A leucine on a loop of riboflavin kinase lay at the heart of this binding site, with the starting nanobody's CDR1 and CDR3 gathered around it. The affinity changes described here, like the structures, came from model predictions, and experiments might show otherwise.

Target sequence: MSQTHYQNQFKDILGSGAWPGTLNVDLYGDNLSNYRGLRVLAGLEEGEGVEGAVPIRIQGFERSGRSFGGATAFKAEISRGGDDWVPCAILIPDLTRHTRTAEVISSSFLREALPCEDGDEVTIRLI

Starting nanobody: EVQLVESGGGLVQPGGSLRLSCAASDYSLSTYVVGWYRQAPGKGREFVAAIDTDGNTGYADSVKGRFTISRDNSKNTVYLQMNSLRAEDTAVYYCAAAGEDDPWLLYWGQGTQVTVSS

Predicted structure:
Amino acid sequence: MSQTHYQNQFKDILGSGAWPGTLNVDLYGDNLSNYRGLRVLAGLEEGEGVEGAVPIRIQGFERSGRSFGGATAFKAEISRGGDDWVPCAILIPDLTRHTRTAEVISSSFLREALPCEDGDEVTIRLI
Amino acid sequence: EVQLVESGGGLVQPGGSLRLSCAASDYSLSTYVVGWYRQAPGKGREFVAAIDTDGNTGYADSVKGRFTISRDNSKNTVYLQMNSLRAEDTAVYYCAAAGEDDPWLLYWGQGTQVTVSS
Repeated sequence: MSQTHYQNQFKDILGSGAWPGTLNVDLYGDNLSNYRGLRVLAGLEEGEGVEGAVPIRIQGFERSGRSFGGATAFKAEISRGGDDWVPCAILIPDLTRHTRTAEVISSSFLREALPCEDGDEVTIRLI
Repeated sequence: EVQLVESGGGLVQPGGSLRLSCAASDYSLSTYVVGWYRQAPGKGREFVAAIDTDGNTGYADSVKGRFTISRDNSKNTVYLQMNSLRAEDTAVYYCAAAGEDDPWLLYWGQGTQVTVSS
């Protein structure tokens, strides 16, 4: 995630560089159904996507003899509650194993900005 | 190290069919997410289809309804059945697999050429 090629693309999505790490968010119920719809838009599942969601392509690259894959991003906001929304993006790598866990990036260090710890509930909304 | 070998490419008329194979030696593909990509001359590599470890499949819009990805774990092979081929499908097709703990780091085969020409 800290690779320069990813950071340039993340800057276009987030407005500034991304924190070099992801927040992984386990999903349940309606949130899981919405995430599965984003996977459809990313080309990883068949079914109905999410109305209004705008997929943004992240291109892969090669560096130092290793190949790093592409992904599909969706602009979003994340909150621990109330009116304190932090800009972010949901990332779905082309060959992800995640079917019920969202990888989230932000220009902010989300664990401090929200704040949150493992097991805390957060809310994500597409923008 | 995962080593992937694609096969099954060739020259085919528009409307024809081909089945591509992606086989691995030394490693079981059953625990890998496997995808197909393609690259036409002068263009970037384009996602085509993927199959995950649970059997979920997905496709790029440009190939939905024409291509089918499948997995045969007993042969350690992933297939791409390509039907109703069009000139626009002409490309080198690459198989890719994602590492067990890192979906961002991909292992690639050498590619197999598919040419659709009248």

Residues are numbered sequentially along each chain, without an antibody numbering scheme. That leucine was the target's L95, flanked by D94 and R97. Nearby, the binder's W104 rested against the target's M1, Y6, A71, L91 and P93, while CDR2 faced the target's R39 and the stretch from G43 to E46. Each candidate was made from the current lead, the best design up to that point, and compared with it.

## Candidate 1: A98F

We began with A98F in CDR3, which ranked far worse. The alanine had sat against the target's L95, and with phenylalanine there the model found no reliable binding arrangement. Both side chains are hydrophobic, so the likely trouble was size: an aromatic ring needs much more room than a methyl group.

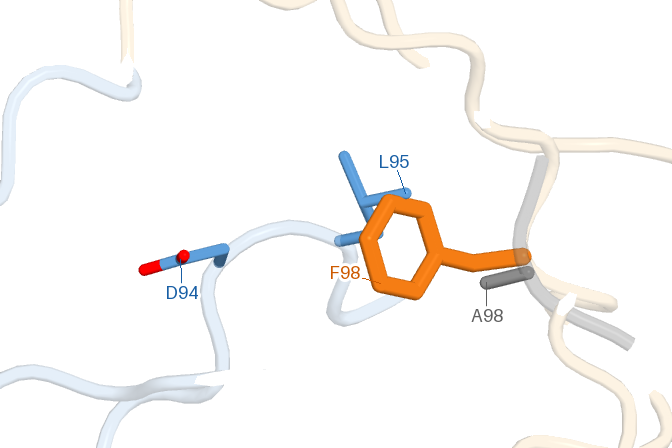
A98F overlaid on the earlier pose near target D94 and L95, with the old side chain gray, the new one orange and target residues blue. The close-ups each come from a single predicted structure, whose polar contacts are dashed; the discussion ignores those that don't recur across predictions.

## Candidate 2: T57R

With T57R in CDR2, predicted affinity was higher, and this became the current lead. Arginine, like the threonine before it, only grazed the target's L44, E45 and E46, and some CDR3 contacts disappeared. The contacts therefore did not explain the gain, although a positive charge may have suited the neighboring glutamates.

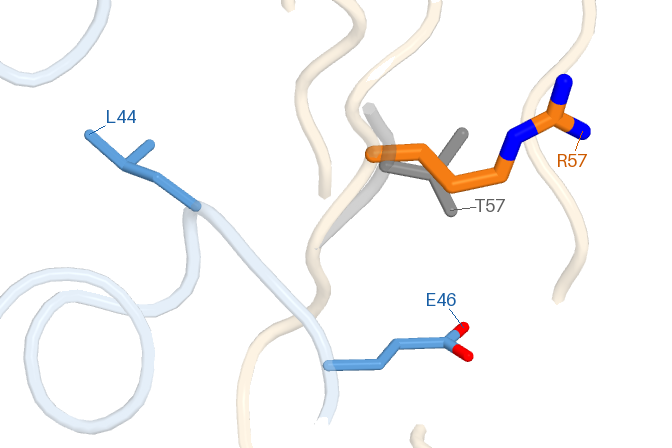
T57R beside target L44 and E46.

## Candidate 3: V34W, T53W, E100D

Together, V34W, T53W and E100D ranked far worse. In CDR1, position 34 stayed marginal to the target's L95. In CDR2, the new W53 leaned on the target's R97, and in CDR3, D100 formed a salt bridge with that arginine, where glutamate had simply packed. Those contacts looked attractive and left the loss unexplained. Perhaps the bulky tryptophans strained the nanobody itself.

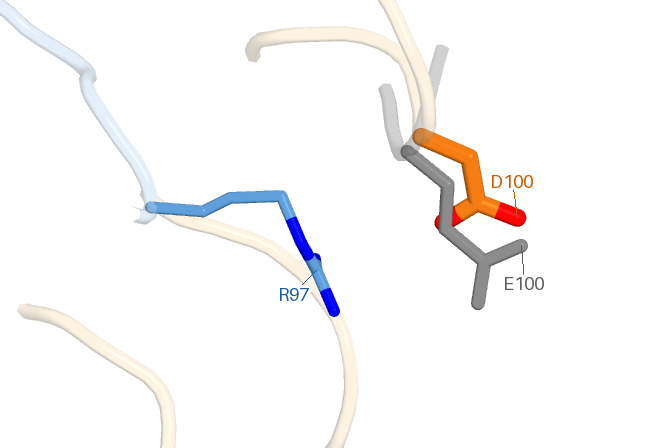
E100D beside target R97.

## Candidate 4: D54Y, A98S, L106P

The combination of D54Y, A98S and L106P ranked better, and all three edits were carried forward. In CDR2, Y54 reached the target's T99, where aspartate had made no lasting contact. In CDR3, serine was small enough to keep position 98 against the target's L95. P106 also touched L95, but gave up leucine's contact with the target's G69 and its backbone hydrogen bond to S67.

Elsewhere, the binder's framework R45 gained a salt bridge to the target's E62. No single edit could be credited with the improvement.

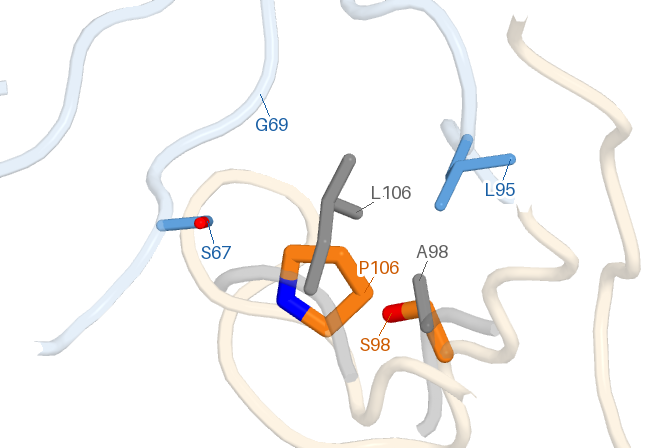
L106P and A98S with target S67, G69 and L95.

## Candidate 5: R57T, L105K

Pairing R57T with L105K ranked far worse, and no dependable pose emerged. In the current lead, R57 had a backbone hydrogen bond to the target's E46, while L105 in CDR3 lay against the target's R66 and F68. Lysine may have been repelled by R66, but undoing the earlier arginine edit could also have contributed.

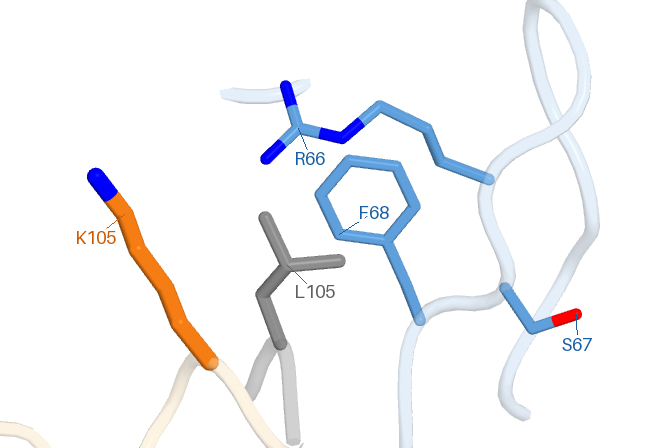
L105K overlaid on the earlier pose near target R66, S67 and F68.

## Candidate 6: G35F, G99D, L105H

Predicted affinity was far lower for G35F, G99D and L105H together. The model could not place this binder with confidence. G35 in CDR1 and G99 in CDR3 had just brushed the target's L95 and R97, respectively, and histidine replaced the leucine against R66 and F68. Giving those glycines side chains may have crowded the interface or restricted the backbone, though the three effects could not be separated.

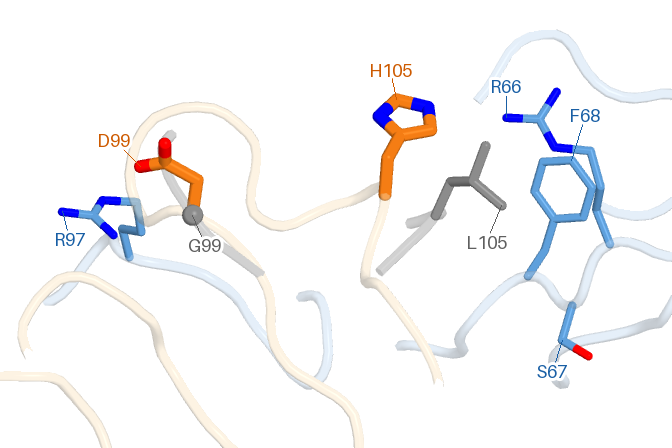
L105H and G99D overlaid on the earlier pose near target R66, S67, F68 and R97.

## Candidate 7: T31L, P103L

T31L and P103L, made together, ranked far worse and left the pose uncertain. T31 in CDR1 had hydrogen-bonded through the backbone to the target's R97, and P103 in CDR3 had nestled against the target's P93 and L95. Leucine is hydrophobic too, but lacks proline's ring, so a change in loop shape was one possible cause.

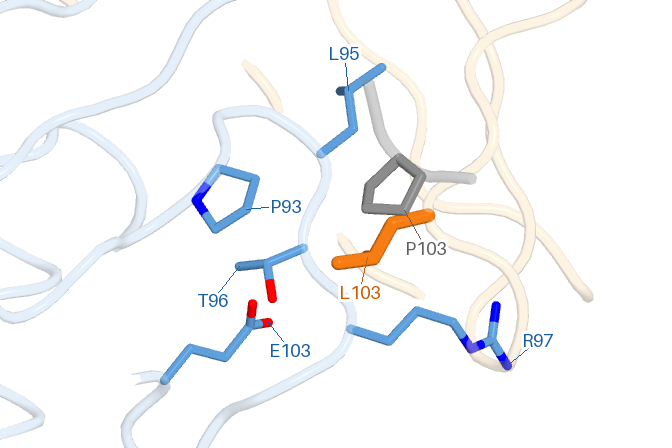
P103L overlaid on the earlier pose near target P93, L95, T96, R97 and E103.

## Candidate 8: Y59G, L105E

For Y59G with L105E, predicted affinity was higher, and the pair entered the current lead. In CDR2, glycine kept the backbone hydrogen bond to the target's G43 while shedding tyrosine's contact with E46. The binder's R57 now made a salt bridge to E46 and a backbone bond to the target's L44, and framework K64 bonded to the backbone of the target's V40. Removing the ring may have let this region settle closer.

In CDR3, E105 formed a salt bridge with the target's R66 and still lay against F68. This candidate alone could not tell us which edit mattered.

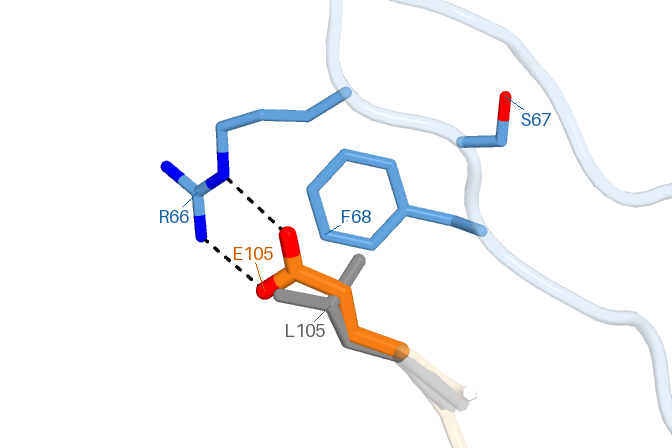
L105E with target R66, S67 and F68.

## Candidate 9: R57P

R57P ranked worse. Proline still touched the target's E46, but the salt bridge was gone, as were the backbone hydrogen bonds to L44 and E46. The binder's neighboring Y54 and N56 lost their contacts too. Proline has neither a charge nor a backbone NH, which plausibly made it a poor partner for this acidic stretch.

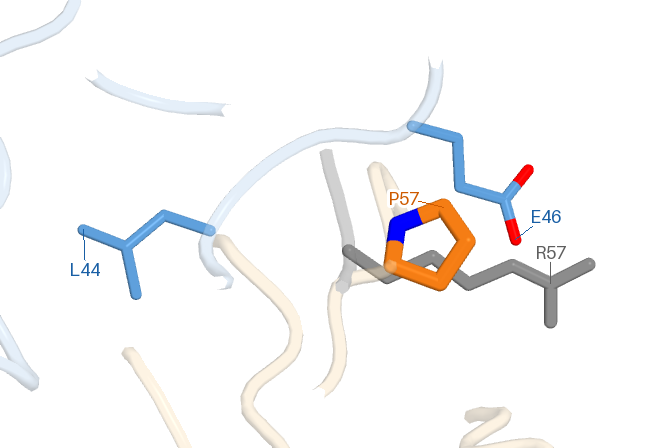
R57P beside target L44 and E46.

## Candidate 10: G35I, N56H

G35I combined with N56H gave lower predicted affinity. Isoleucine filled space against the target's D94 and L95, and histidine in CDR2 added the target's T99 to asparagine's contact with E45. Meanwhile, the binder's R57 lost its salt bridge and its bond to L44, and K64 let go of the target's V40. The extra packing apparently came at the expense of those polar contacts.

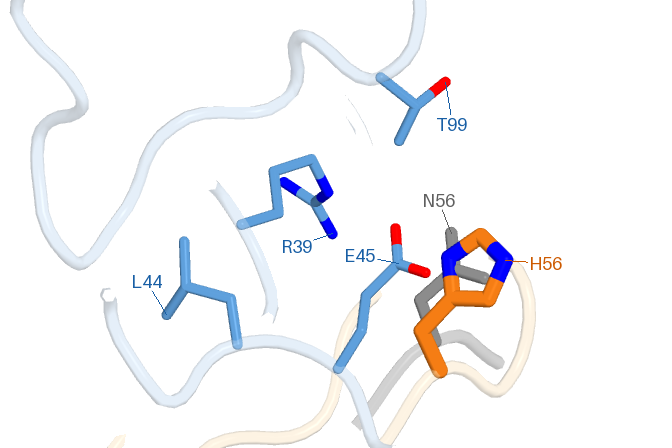
N56H with target R39, L44, E45 and T99.

## Candidate 11: E105L

The reversal E105L ranked about the same, so the current lead kept its glutamate. Leucine packed against the target's R66 and F68, replacing the salt bridge with nonpolar contact. Either seemed to serve, since arginine offers a hydrocarbon stem as well as a charged tip. This also pointed to Y59G as the main source of candidate 8's gain.

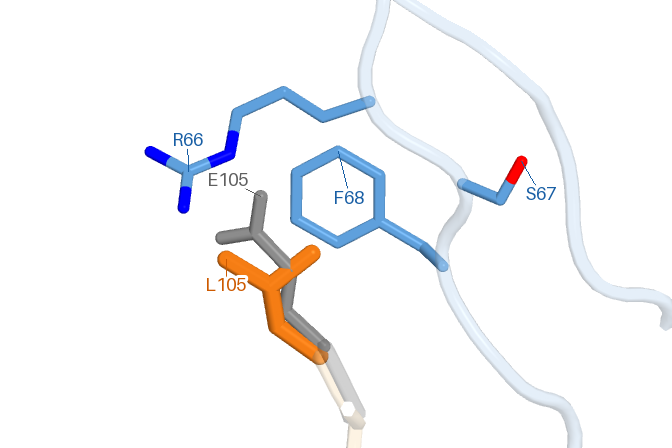
E105L with target R66, S67 and F68.

## Candidate 12: E100Y

Predicted affinity was essentially unchanged by E100Y, and the edit was not kept. Glutamate had made a backbone hydrogen bond to the target's R97, whereas tyrosine rested against that residue. The trade appeared even, suggesting that this position did not need a negative charge despite facing an arginine.

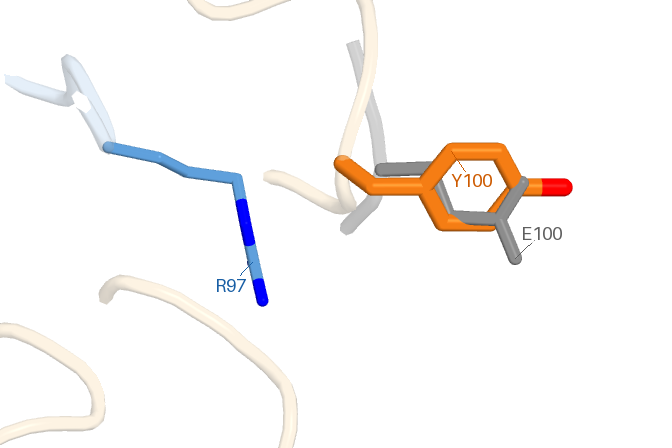
E100Y beside target R97.

## Candidate 13: D52I, G59N, E105I

The trio D52I, G59N and E105I ranked worse. Isoleucine at 52 in CDR2 gave up the salt bridge to the target's R39 and made only glancing contacts. I105 kept the target's F68 but lost R66. N59 preserved the backbone bond to G43, although the binder's R57 and K64 lost their bonds to L44 and V40. Lost charge pairing and added bulk at 59 were both plausible causes.

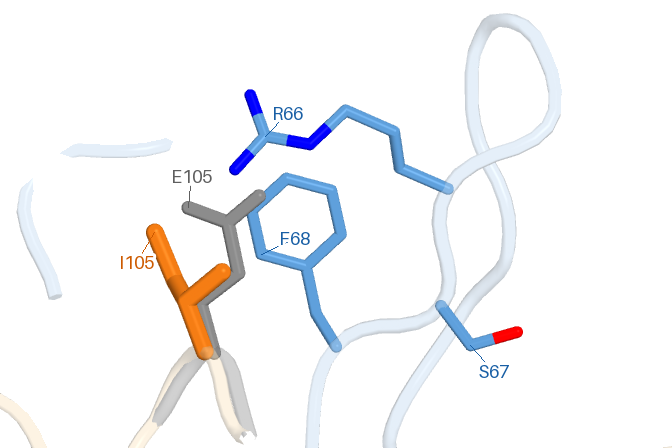
E105I with target R66, S67 and F68.

## Candidate 14: R57S, P103D, E105N

With R57S, P103D and E105N, predicted affinity was lower. S57 kept the backbone bond to the target's E46, but lost the salt bridge and the bond to L44. N105 touched the target's F68 without engaging R66. The binder's D103 stayed against the target's P93, exchanged L95 for T96, and brought a negative charge close to the target's E103. Any of these changes could have contributed.

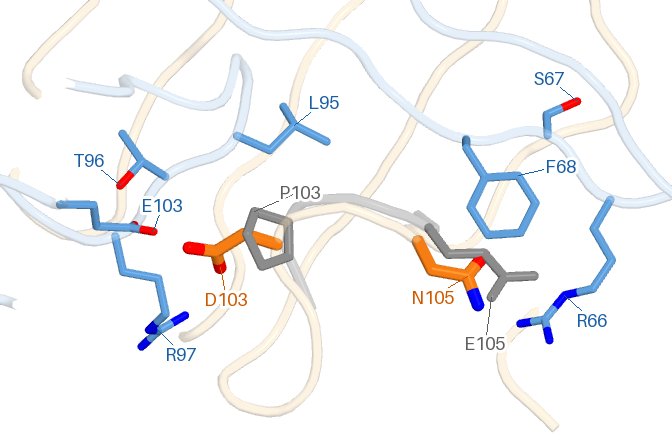
P103D and E105N with target R66, S67, F68, L95, T96, R97 and E103.

## Candidate 15: G59A

G59A left the ranking about where it was, and glycine stayed. Alanine made the same backbone hydrogen bond to the target's G43. A methyl group evidently fitted, which suggested that the earlier benefit came from removing tyrosine's bulk more than from glycine's flexibility.

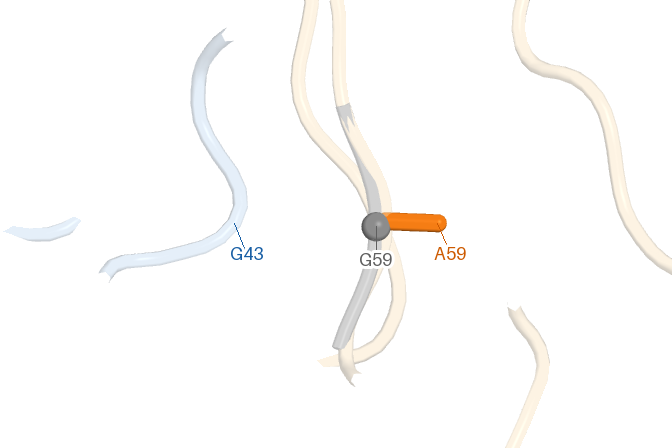
G59A beside target G43.

## Candidate 16: W104D

W104D in CDR3 ranked far worse. Tryptophan had covered the target's M1, Y6, A71, L91 and P93 and formed a backbone bond with G69. Aspartate kept none of this and sat near the like charge of the target's E103. The pose shifted, and the binder's R45, R57 and K64 lost bonds as well. The large ring had probably anchored the whole arrangement.

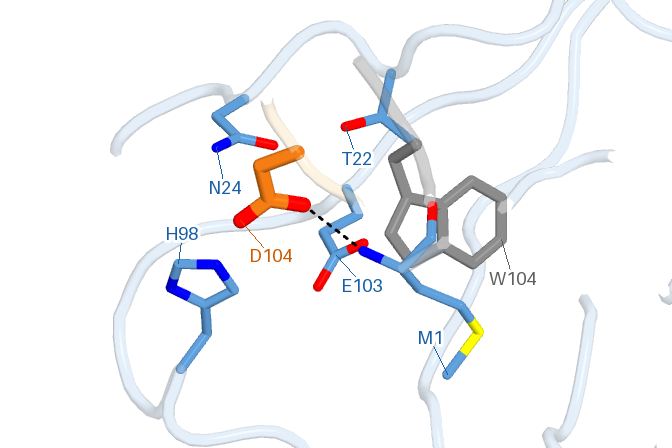
W104D, with the old binder overlaid on the new pose, near target M1, T22, N24, H98 and E103.

## Candidate 17: V33E

Predicted affinity was far lower after V33E in CDR1, and no trustworthy pose was found. Valine had supplied a compact hydrophobic surface against the target's L95. Glutamate would probably have had to bury a charge there, close to the target's acidic D94.

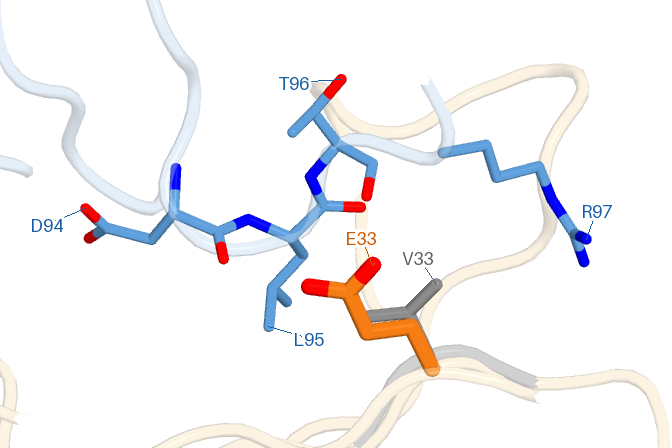
V33E overlaid on the earlier pose near target D94, L95, T96 and R97.

## Candidate 18: T53S, G58S

T53S and G58S, both in CDR2, together ranked far worse. The model could not settle on a pose. T53 had made only slight contact with the target's R97, and G58 with G43, L44 and E45, so lost contacts explained little. Position 58 may have needed glycine's small size or backbone freedom, but neither edit was tested alone.

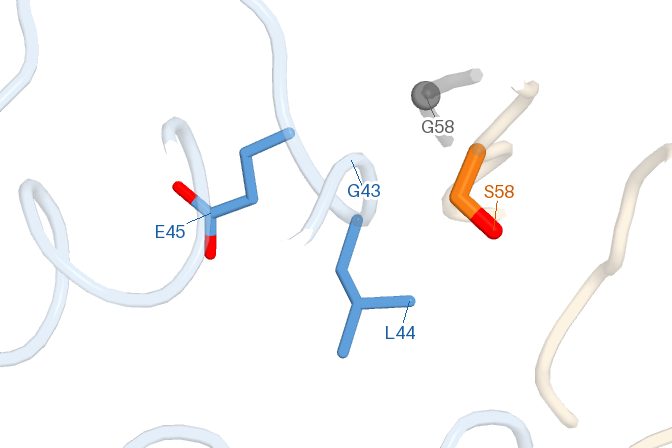
G58S near target G43, L44 and E45.

## What the target asked of a binder

The best design was candidate 8, which carried D54Y, T57R, Y59G, A98S, L105E and L106P and ranked far better than the starting nanobody.

Final sequence: EVQLVESGGGLVQPGGSLRLSCAASDYSLSTYVVGWYRQAPGKGREFVAAIDTYGNRGGADSVKGRFTISRDNSKNTVYLQMNSLRAEDTAVYYCAASGEDDPWEPYWGQGTQVTVSS

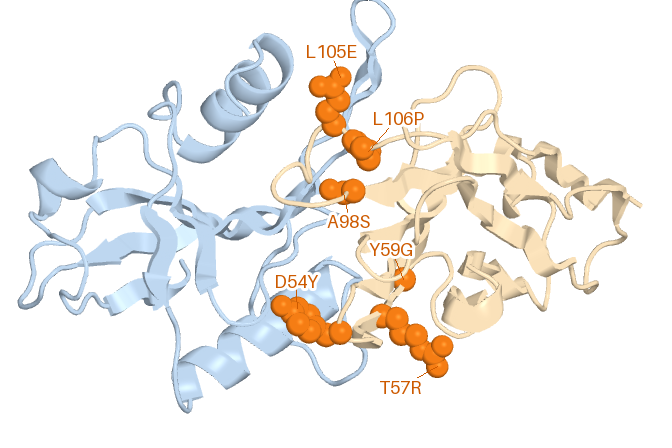
The final complex, with the target pale blue, the binder pale orange and side chains that differ from the start shown as orange spheres.

The predictions favored a large aromatic anchor, the binder's W104, on the target's patch around Y6, L91 and P93. Around the target's L95 they favored compact partners: hydrophobic valine at 33, a small residue at 98 and, on evidence from combined edits, prolines at 103 and 106.

Along the target's G43 to E46, they favored backbone pairing, with arginine at binder position 57 and glycine or alanine at 59. The best design also paired its D52 with the target's R39 and its R45 with E62, though neither pair was tested alone. There was more latitude at 105, where glutamate or leucine served, and at 100, where glutamate or tyrosine did.

The clearest things to avoid were an acidic residue at 33 or 104, an aromatic ring at 98 and proline at 57. Replacing the glycines at 35, 58 and 99, or putting lysine opposite the target's R66, also looked risky, though only in combinations. Throughout, added contacts or a new salt bridge were no guarantee of higher predicted affinity.